Substitutions in a nanobody against a Streptacidiphilus monooxygenase family protein

The target is an antibiotic biosynthesis monooxygenase family protein from Streptacidiphilus, or possibly one domain of it. The site consists mainly of a helix and a nearby beta strand, and the binder is a 123-residue nanobody. All structures here are computed, as is every judgment of whether binding goes up, goes down or holds.

Target: MTAVDSAADAGLVRVLLRMEVRPGTEADFEQTWLEIGRRIAEQPANLGQQLVRSTTDPHVYFVVTDWADETSFRTFELSAPHQENRAALNRFRVAGEMTVTRLVHRLEVAS

Starting nanobody: QVQLVESGGGLAKPGGSLRLSCVATGTTGSLGIAGWYRQAPGKDRELVAEIFPNGTAKYADSVKGRFTISRDDAKNAVYLQMSDLKSEDTAVYYCNIELTRLVGQVRKFEPYWGQGTRVTVSS

Predicted complex (target, then binder):
Amino acid sequence: MTAVDSAADAGLVRVLLRMEVRPGTEADFEQTWLEIGRRIAEQPANLGQQLVRSTTDPHVYFVVTDWADETSFRTFELSAPHQENRAALNRFRVAGEMTVTRLVHRLEVAS
Amino acid sequence: QVQLVESGGGLAKPGGSLRLSCVATGTTGSLGIAGWYRQAPGKDRELVAEIFPNGTAKYADSVKGRFTISRDDAKNAVYLQMSDLKSEDTAVYYCNIELTRLVGQVRKFEPYWGQGTRVTVSS
């Protein structure tokens, strides 16, 4: 347990989501994701979001979302507004895989 | 292997009723978001109704008040009760089910589509 903080915190939670998107719907998916992401960013516990696209399989995307803690992420995940968000994105998705992780190290290159 | 077993379609008269069933078998997964779409000849497939894990449902405006979607999570099943049927409800109806399962630490989401169930409403 860290000696610095008496309330041990799990730290930053990073959710990694791989999405296979139905061919021909990529532009609509990206627009829909962006609109949803702007709403998610209003959550106080959301620390950031990225949508990235595979360079080798143009139908595959990864969504990276950062959260202050796992409890806040799980509460949001189960919320009625997010269920509607998932429904909107599900129309584009052929398959998805989600893994919840904790940030352990971050090395930054000095500018 | 996941299989969606659809039933309940057929011929109905205007004002009549039908109940569609869709049951996912061959999986250890849980029912996520599920719904019904329909496609009339020469038209695009359109959403009819969907139901969320929390039991909340959404309906197309054209079926509100006439259709009711429900789910049975123990059976991995979704149902569409169609009442006060109209000729414009004639279409092939497709079940769409998301199944969620945990493989190790990875949560997988996979949507599946039924083969389609014909509904014909004619005088």
């Amino acid at each position: 347990m860290t000696a610095v903080d008496s309330a041990a915190d799990a730290g930053l939670v990073r959710v990694l989501l791989r999405m296979e998107v139905r061919p021909g719907t990529e532009a609509d998916f990206e627009q829909t994701w962006l609109e949803i992401g702007r709403r998610i960013a209003e959550q106080p516990a959301n620390l950031g979001q990225q949508l990235v696209r595979s360079t080798t399989d143009p139908h595959v995307y990864f969504v990276v979302t950062d959260w202050a803690d796992e409890t806040s992420f799980r509460t949001f995940e189960l919320s009625a507004p997010h269920q509607e968000n998932r429904a909107a994105l599900n129309r584009f998705r052929v398959a998805g895989e989600m893994t919840v992780t904790r940030l352990v190290h971050r090395l930054e290159v000095a500018s | 292997q996941v299989q969606l077993v659809e039933s309940g379609g057929g011929l109905a008269k205007p004002g009549g009723s039908l109940r569609l069933s869709c049951v996912a078998t061959g999986t250890t997964g849980s029912l996520g978001i599920a719904g019904w779409y329909r496609q009339a000849p020469g038209k695009d497939r359109e959403l009819v109704a969907e139901i969320f894990p929390n039991g909340t449902a959404k309906y197309a405006d054209s079926v509100k008040g006439r259709f009711t979607i429900s789910r049975d999570d123990a059976k991995n099943a979704v149902y569409l009760q169609m009442s006060d049927l109209k000729s414009e409800d004639t279409a092939v109806y497709y079940c769409n089910i998301e199944l969620t399962r945990l493989v190790g630490q990875v949560r997988k989401f996979e949507p599946y589509w039924g083969q389609g169930t014909r509904v014909t409403v004619s005088s």

Numbering is sequential along each chain, not an antibody scheme. Initially, the nanobody's CDR1 and CDR2 face the target helix around Gln83 to Arg91, while CDR3 follows the strand from Val94 to Met98. Each mutant is built on the baseline, the best design so far, and compared with it.

The first mutant is R107T in CDR3. Arg107 makes a backbone hydrogen bond and side-chain contact with target Met98, and forms a salt bridge with Glu77 while sitting near the like-charged Arg74. The prediction is no change from the baseline. Threonine keeps the Met98 interactions, so the lost attraction and repulsion may roughly cancel.

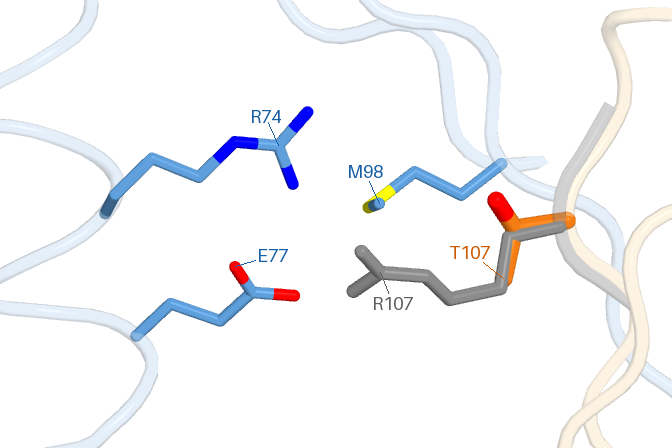
R107T near target Arg74, Glu77 and Met98, with the old side chain gray, the new one orange and target residues blue. Here and below, any dashes link polar atoms that lie close in one sampled model; the text goes by what most predictions agree on, which may be fewer bonds.

F109L replaces a ring that touches target Leu17, Arg93, Gly96 and Met98, in a residue whose backbone hydrogen-bonds to Gly96. As far as predicted binding goes, it is neutral. Leucine gives up Leu17 and Met98 but keeps the rest, suggesting that a smaller hydrophobic group can suffice.

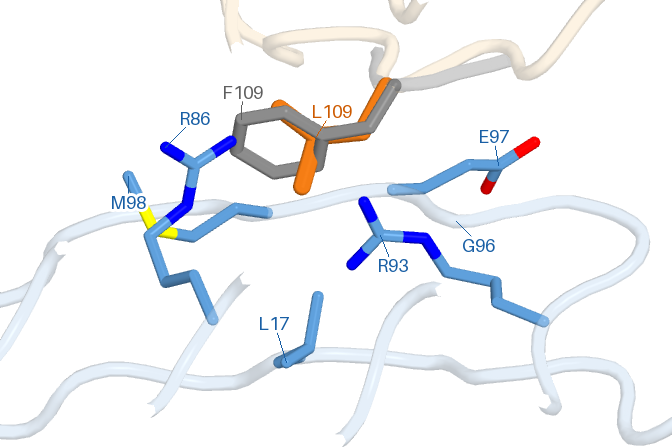
F109L with target Leu17, Arg93, Gly96 and Met98.

P111G removes a proline resting against target Val94. The mutant is probably indistinguishable from the baseline in modelled binding. Glycine only grazes Val94, so the proline's contact seems to contribute little here.

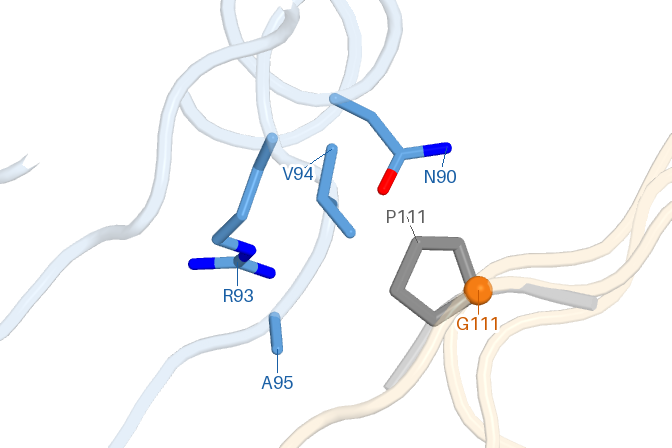
P111G beside target Arg93 and Val94.

F109R puts a charge in place of the ring lying between target Leu17 and Arg93. The nanobody is expected to bind less avidly. No reliable pose emerges, but a positive group would plausibly be unwelcome among nonpolar side chains and next to another arginine.

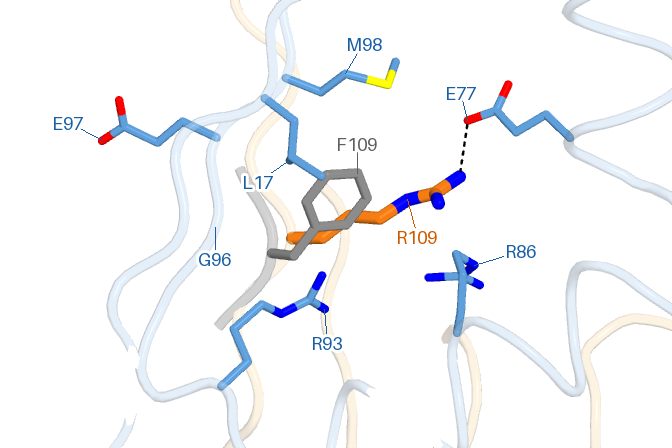
F109R with target Leu17, Arg86, Arg93 and Met98.

E110R reverses the charge of a CDR3 residue that just brushes target Ala95. Predicted affinity improves greatly, and this becomes the baseline. Arg110 hydrogen-bonds to the Val94 backbone, where it can donate as glutamate cannot, and the nanobody's Pro111 reaches Asn90. These gains may explain the result, although the Glu98 bridge to target Arg93 and Arg107's side-chain contact with Met98 are lost.

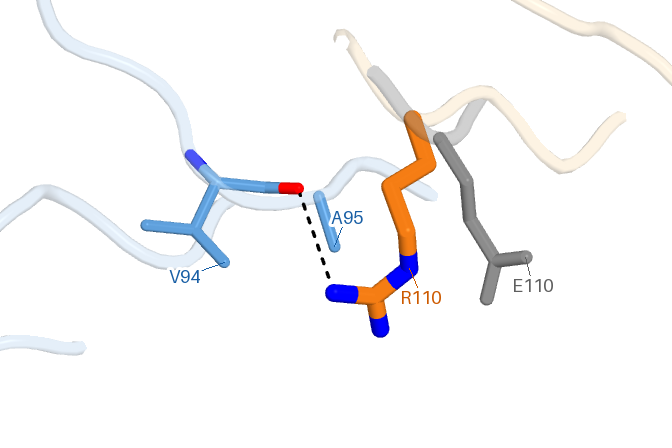
E110R next to target Val94 and Ala95.

G55V changes a CDR2 glycine that has no consistent contact with the target. With it in place, computed binding stays level. Valine makes no lasting contact either, which probably explains the indifference.

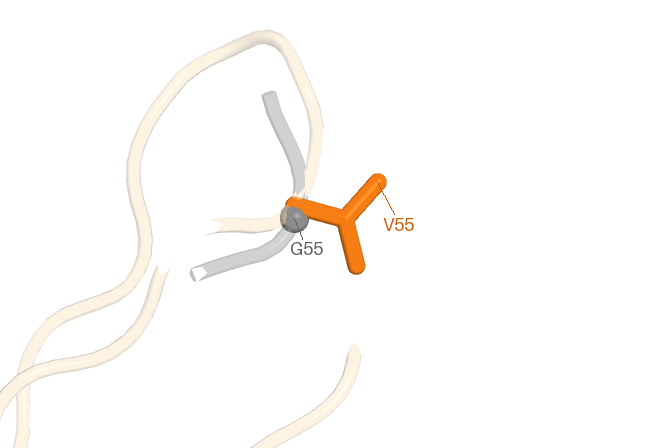
G55V, with no target residue close enough to draw.

K108R swaps the lysine lying against target Glu97 for another positive residue. The models show no change from the baseline. Arginine adds a salt bridge with Glu97, but that is not enough for the substitution to be kept.

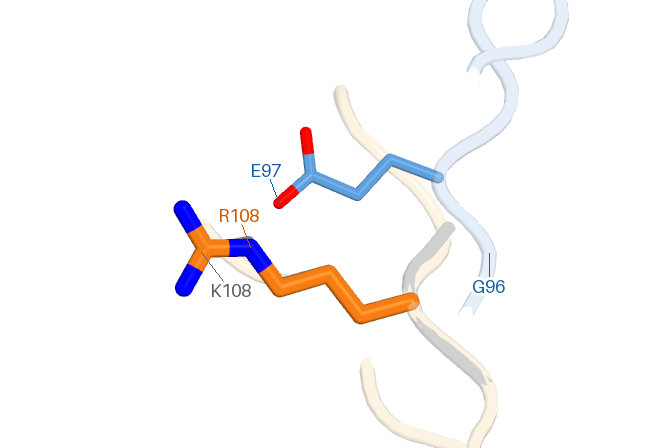
K108R beside target Gly96 and Glu97.

The next mutant combines F52N, Q105E, V106I and F109L. Phe52 touches target Gln83 and Glu84, Gln105 skims Met98 and Thr99, Val106 meets Glu97, and Phe109 sits by Leu17. For predicted binding, the set is strongly detrimental. There is no trustworthy pose to interpret, and F109L was tolerated alone on the starting design, so the cause is unresolved.

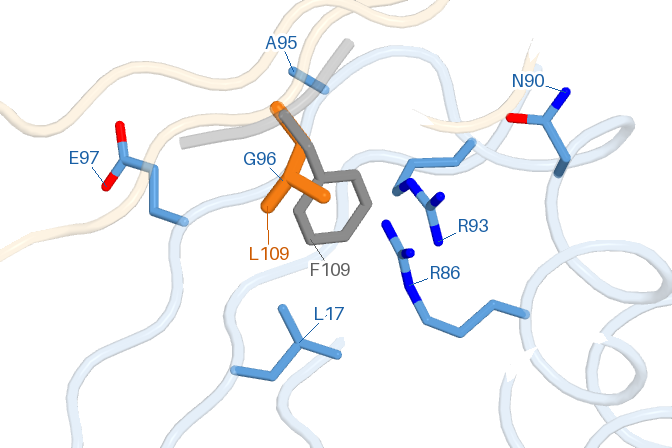
F109L with target Leu17, Arg93 and Gly96.

P53I, R107Y, F109P and P111A come together. Pro53 grazes target Gln83, Arg107 and Phe109 pair with the strand's backbone, and Pro111 touches Asn90, Arg93 and Val94. Modelled binding is probably far looser than the baseline, and the complex cannot be placed with confidence. Proline lacks a backbone NH and could disrupt pairing with Gly96, though no substitution is isolated.

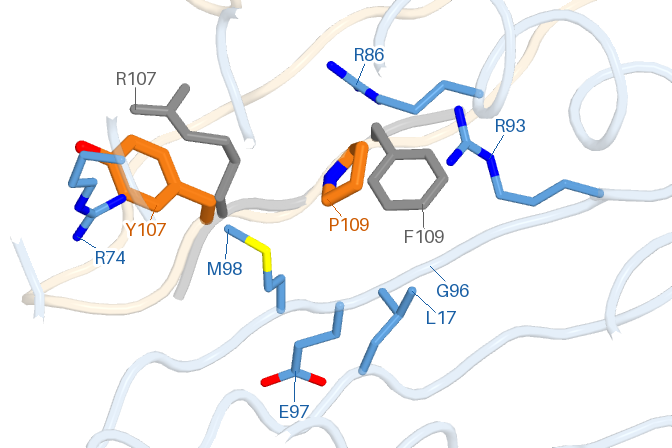
F109P and R107Y with target Leu17, Gly96 and Met98.

E98D shortens a CDR3 glutamate that forms a salt bridge with target Arg86 and a hydrogen bond with Asn90. The nanobody is predicted to bind much less avidly. Aspartate pairs with Arg93 instead, while Arg110 loses its bond to Val94 and Pro111 leaves Asn90. The charge is unchanged, so reach appears to be what matters.

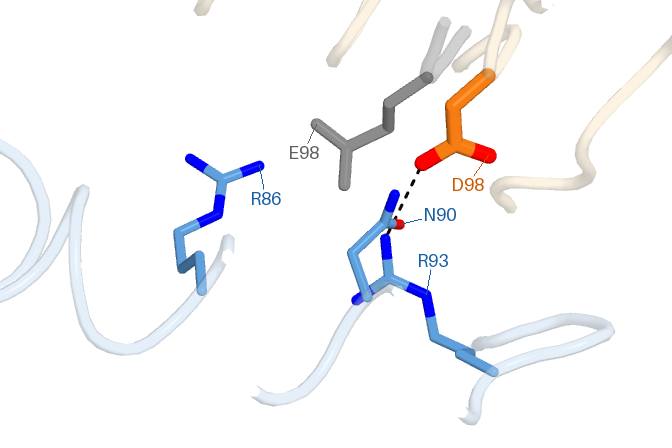
E98D among target Arg86, Asn90 and Arg93.

Next are I33G, F52H, R107N and F109H. Ile33 in CDR1 touches target Gln83, Arg86 and Ala87, Phe52 lies on the same helix, and Arg107 and Phe109 hold the strand. Computed affinity weakens sharply. Without a dependable pose, I can only suggest that too much nonpolar surface is removed at once.

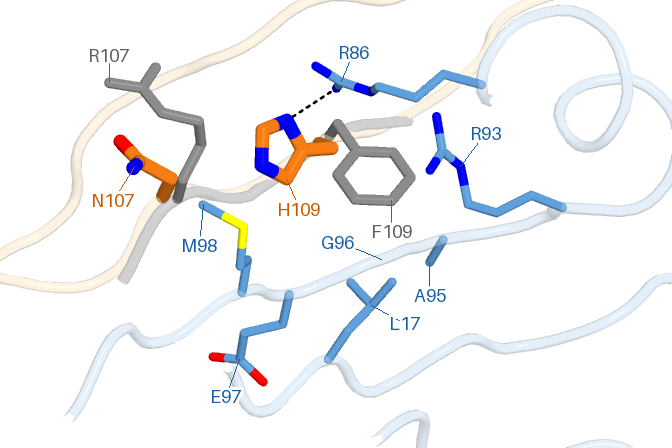
F109H and R107N near target Leu17, Arg93 and Met98.

I33F, V106L, R107I and F109Y alter residues that meet the target's helix, Glu97, Met98 and Leu17, respectively. With these in place, predicted binding falls a long way. Phe33 loses Gln83, Leu106 moves to Thr99, Ile107 touches Met98, and Tyr109 misses Leu17. As with E98D, the nanobody's residue 98 trades Arg86 and Asn90 for Arg93, and Arg110 releases Val94, hinting at a similar unfavorable shift.

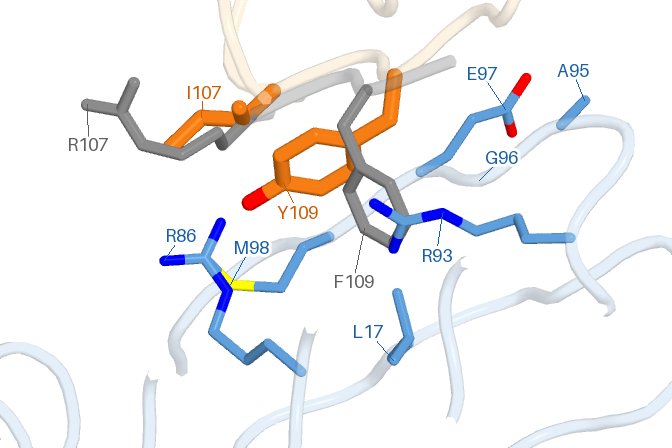
F109Y and R107I with target Leu17, Arg93, Gly96 and Met98.

R107F changes a residue now held to target Met98 only by its backbone hydrogen bond. It is a predicted improvement and becomes the baseline. Phenylalanine keeps that bond and lies against Met98, a natural partner for an aromatic ring. Framework Tyr37 and Trp113 also reach target Arg91, and Arg110 settles against Ala95. Threonine touched Met98 without benefit, so ring size or this wider adjustment may be responsible.

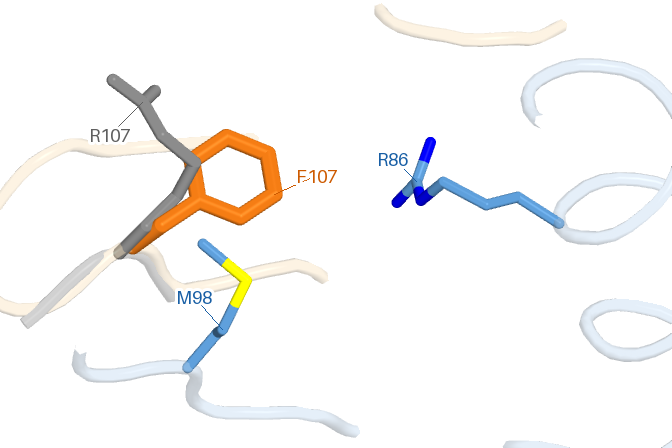
R107F with target Arg86 and Met98.

G29D, L102Y, K108R and P111I are tried together. Gly29 and Leu102 have no stable target contacts, Lys108 touches Glu97, and Pro111 touches Asn90, Arg93 and Val94. The combination is beneficial to modelled binding, and all four are carried forward. Asp29 and Tyr102 still make no steady contact, Arg108 bridges to Glu97, and the nanobody's Lys58 meets Glu84. Ile111 keeps proline's contacts and adds a backbone hydrogen bond with Val94. Freeing a backbone NH is an appealing explanation, but the credit cannot be divided.

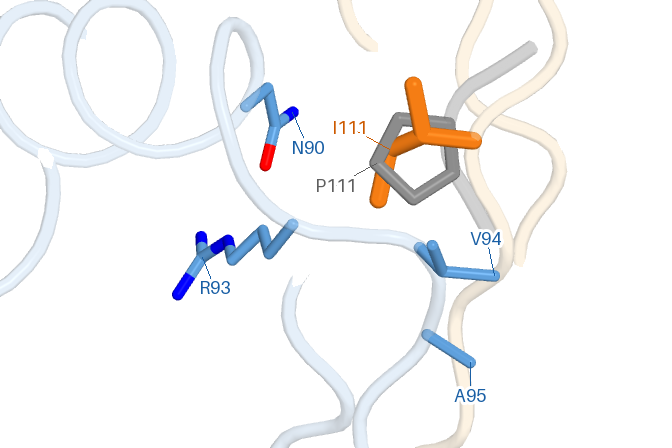
P111I against target Asn90, Arg93 and Val94.

I33L, F52Q, F109Y and I111A follow. Ile33 and Phe52 cover the target helix, Phe109 reaches Leu17, and Ile111 spans Asn90 to Val94. This mutant is probably far looser than the baseline, going by the models. Leu33 trades Arg86 for Asn90, Gln52 retains only Gln83, Tyr109 loses Leu17, and Ala111 retains only Val94. The nanobody's Tyr37 and Lys58 also let go, so the damage may be cumulative.

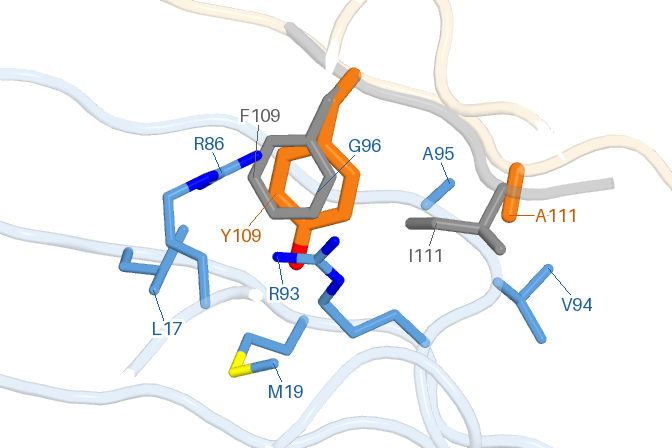
F109Y and I111A with target Leu17, Arg93, Val94 and Gly96.

F52G deletes the ring covering target Gln83, Glu84 and Ala87. The nanobody may well bind just as before, according to the prediction. Glycine hardly reaches Gln83, though Ile33 picks up that contact. The ring seems dispensable, which cautions against blaming position 52 for the earlier combined losses.

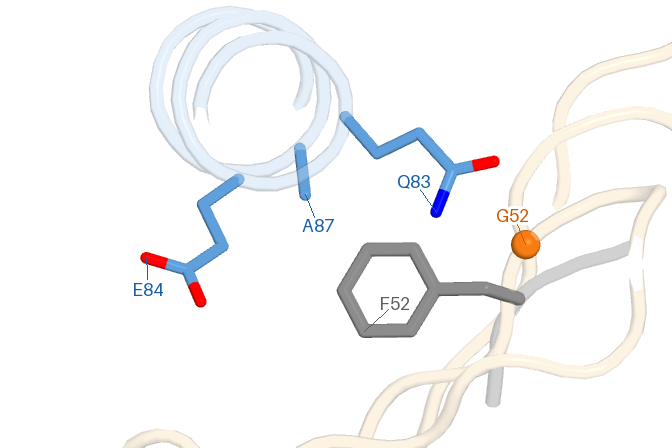
F52G facing target Gln83, Glu84 and Ala87.

F109Q puts an amide where the ring touches target Leu17, Arg93, Ala95 and Gly96. Predicted affinity weakens. Glutamine keeps the Gly96 interactions and hydrogen-bonds to Asn90, but loses the other contacts. Taken with leucine and arginine, this suggests that the position needs hydrophobic bulk.

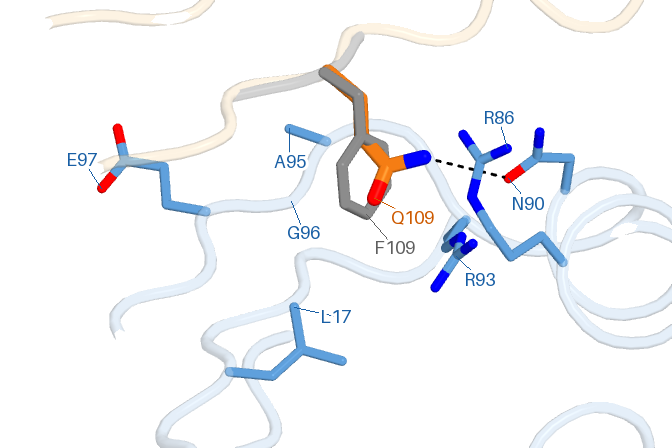
F109Q with target Leu17, Asn90, Arg93 and Gly96.

K58R replaces a CDR2 lysine that forms a salt bridge with target Glu84. Computed binding stays level. Arginine makes the same bridge, so either positive residue seems adequate, even though Trp113 slips off target Arg91.

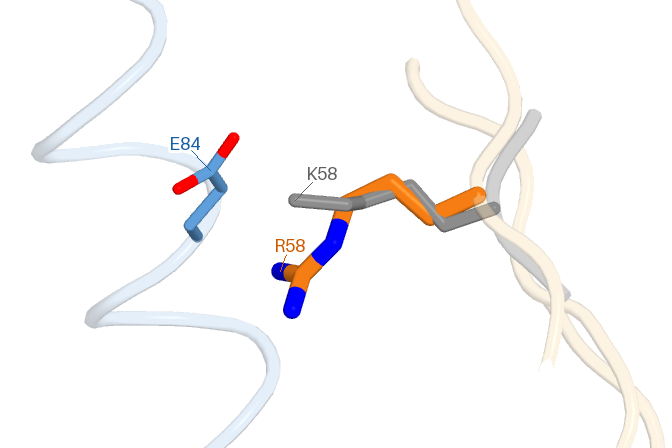
K58R opposite target Glu84.

F52N, K58E, F107Y and R110Y change residues touching the target's helix, Glu84, Met98 and Ala95, respectively. The result is a predicted regression from the baseline. Both tyrosines keep their predecessors' contacts, Asn52 touches only Gln83, and Glu58 puts a negative charge beside Glu84. That repulsion is a likely contributor, though it is not tested alone.

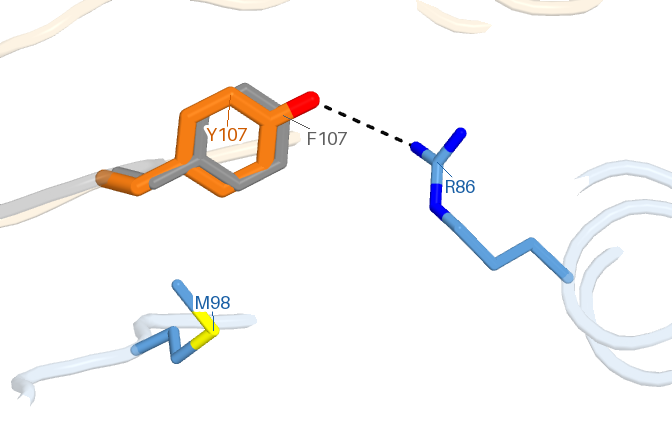
F107Y with target Arg86 and Met98.

The best design overall carries G29D, L102Y, R107F, K108R, E110R and P111I. It has a confidently modelled interface and is predicted to bind far better than the start.

Final nanobody: QVQLVESGGGLAKPGGSLRLSCVATGTTDSLGIAGWYRQAPGKDRELVAEIFPNGTAKYADSVKGRFTISRDDAKNAVYLQMSDLKSEDTAVYYCNIELTRYVGQVFRFRIYWGQGTRVTVSS

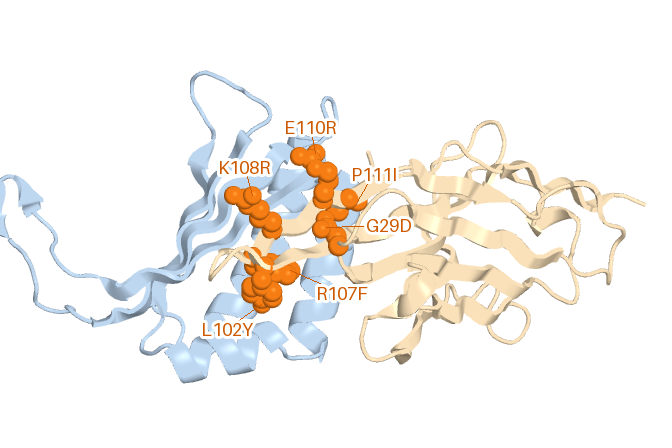
The final complex, with the target pale blue, the nanobody pale orange and side chains that differ from the start as orange spheres.

The predictions favor a CDR3 that pairs with the target strand, with nanobody positions 107, 109 and 111 making backbone hydrogen bonds to Met98, Gly96 and Val94. They favor phenylalanine at 107 and a hydrophobic side chain at 109, either phenylalanine or, on the starting design, leucine. Arginine is strongly preferred to glutamate at 110, and isoleucine at 111 belongs to a favorable combination.

On the helix, the models want a full-length glutamate at nanobody position 98 to reach Arg86 and Asn90. Ile33 covers Arg86 and Ala87, and framework Tyr37, Arg45 and Trp113 meet Arg91. Lysine or arginine at 58 and 108 suits the target's Glu84 and Glu97, while positions 52 and 55 tolerate the single changes tried. The predictions argue against arginine or glutamine at 109, aspartate at 98 and, less certainly, an acid facing Glu84 or replacing several hydrophobic contact residues at once.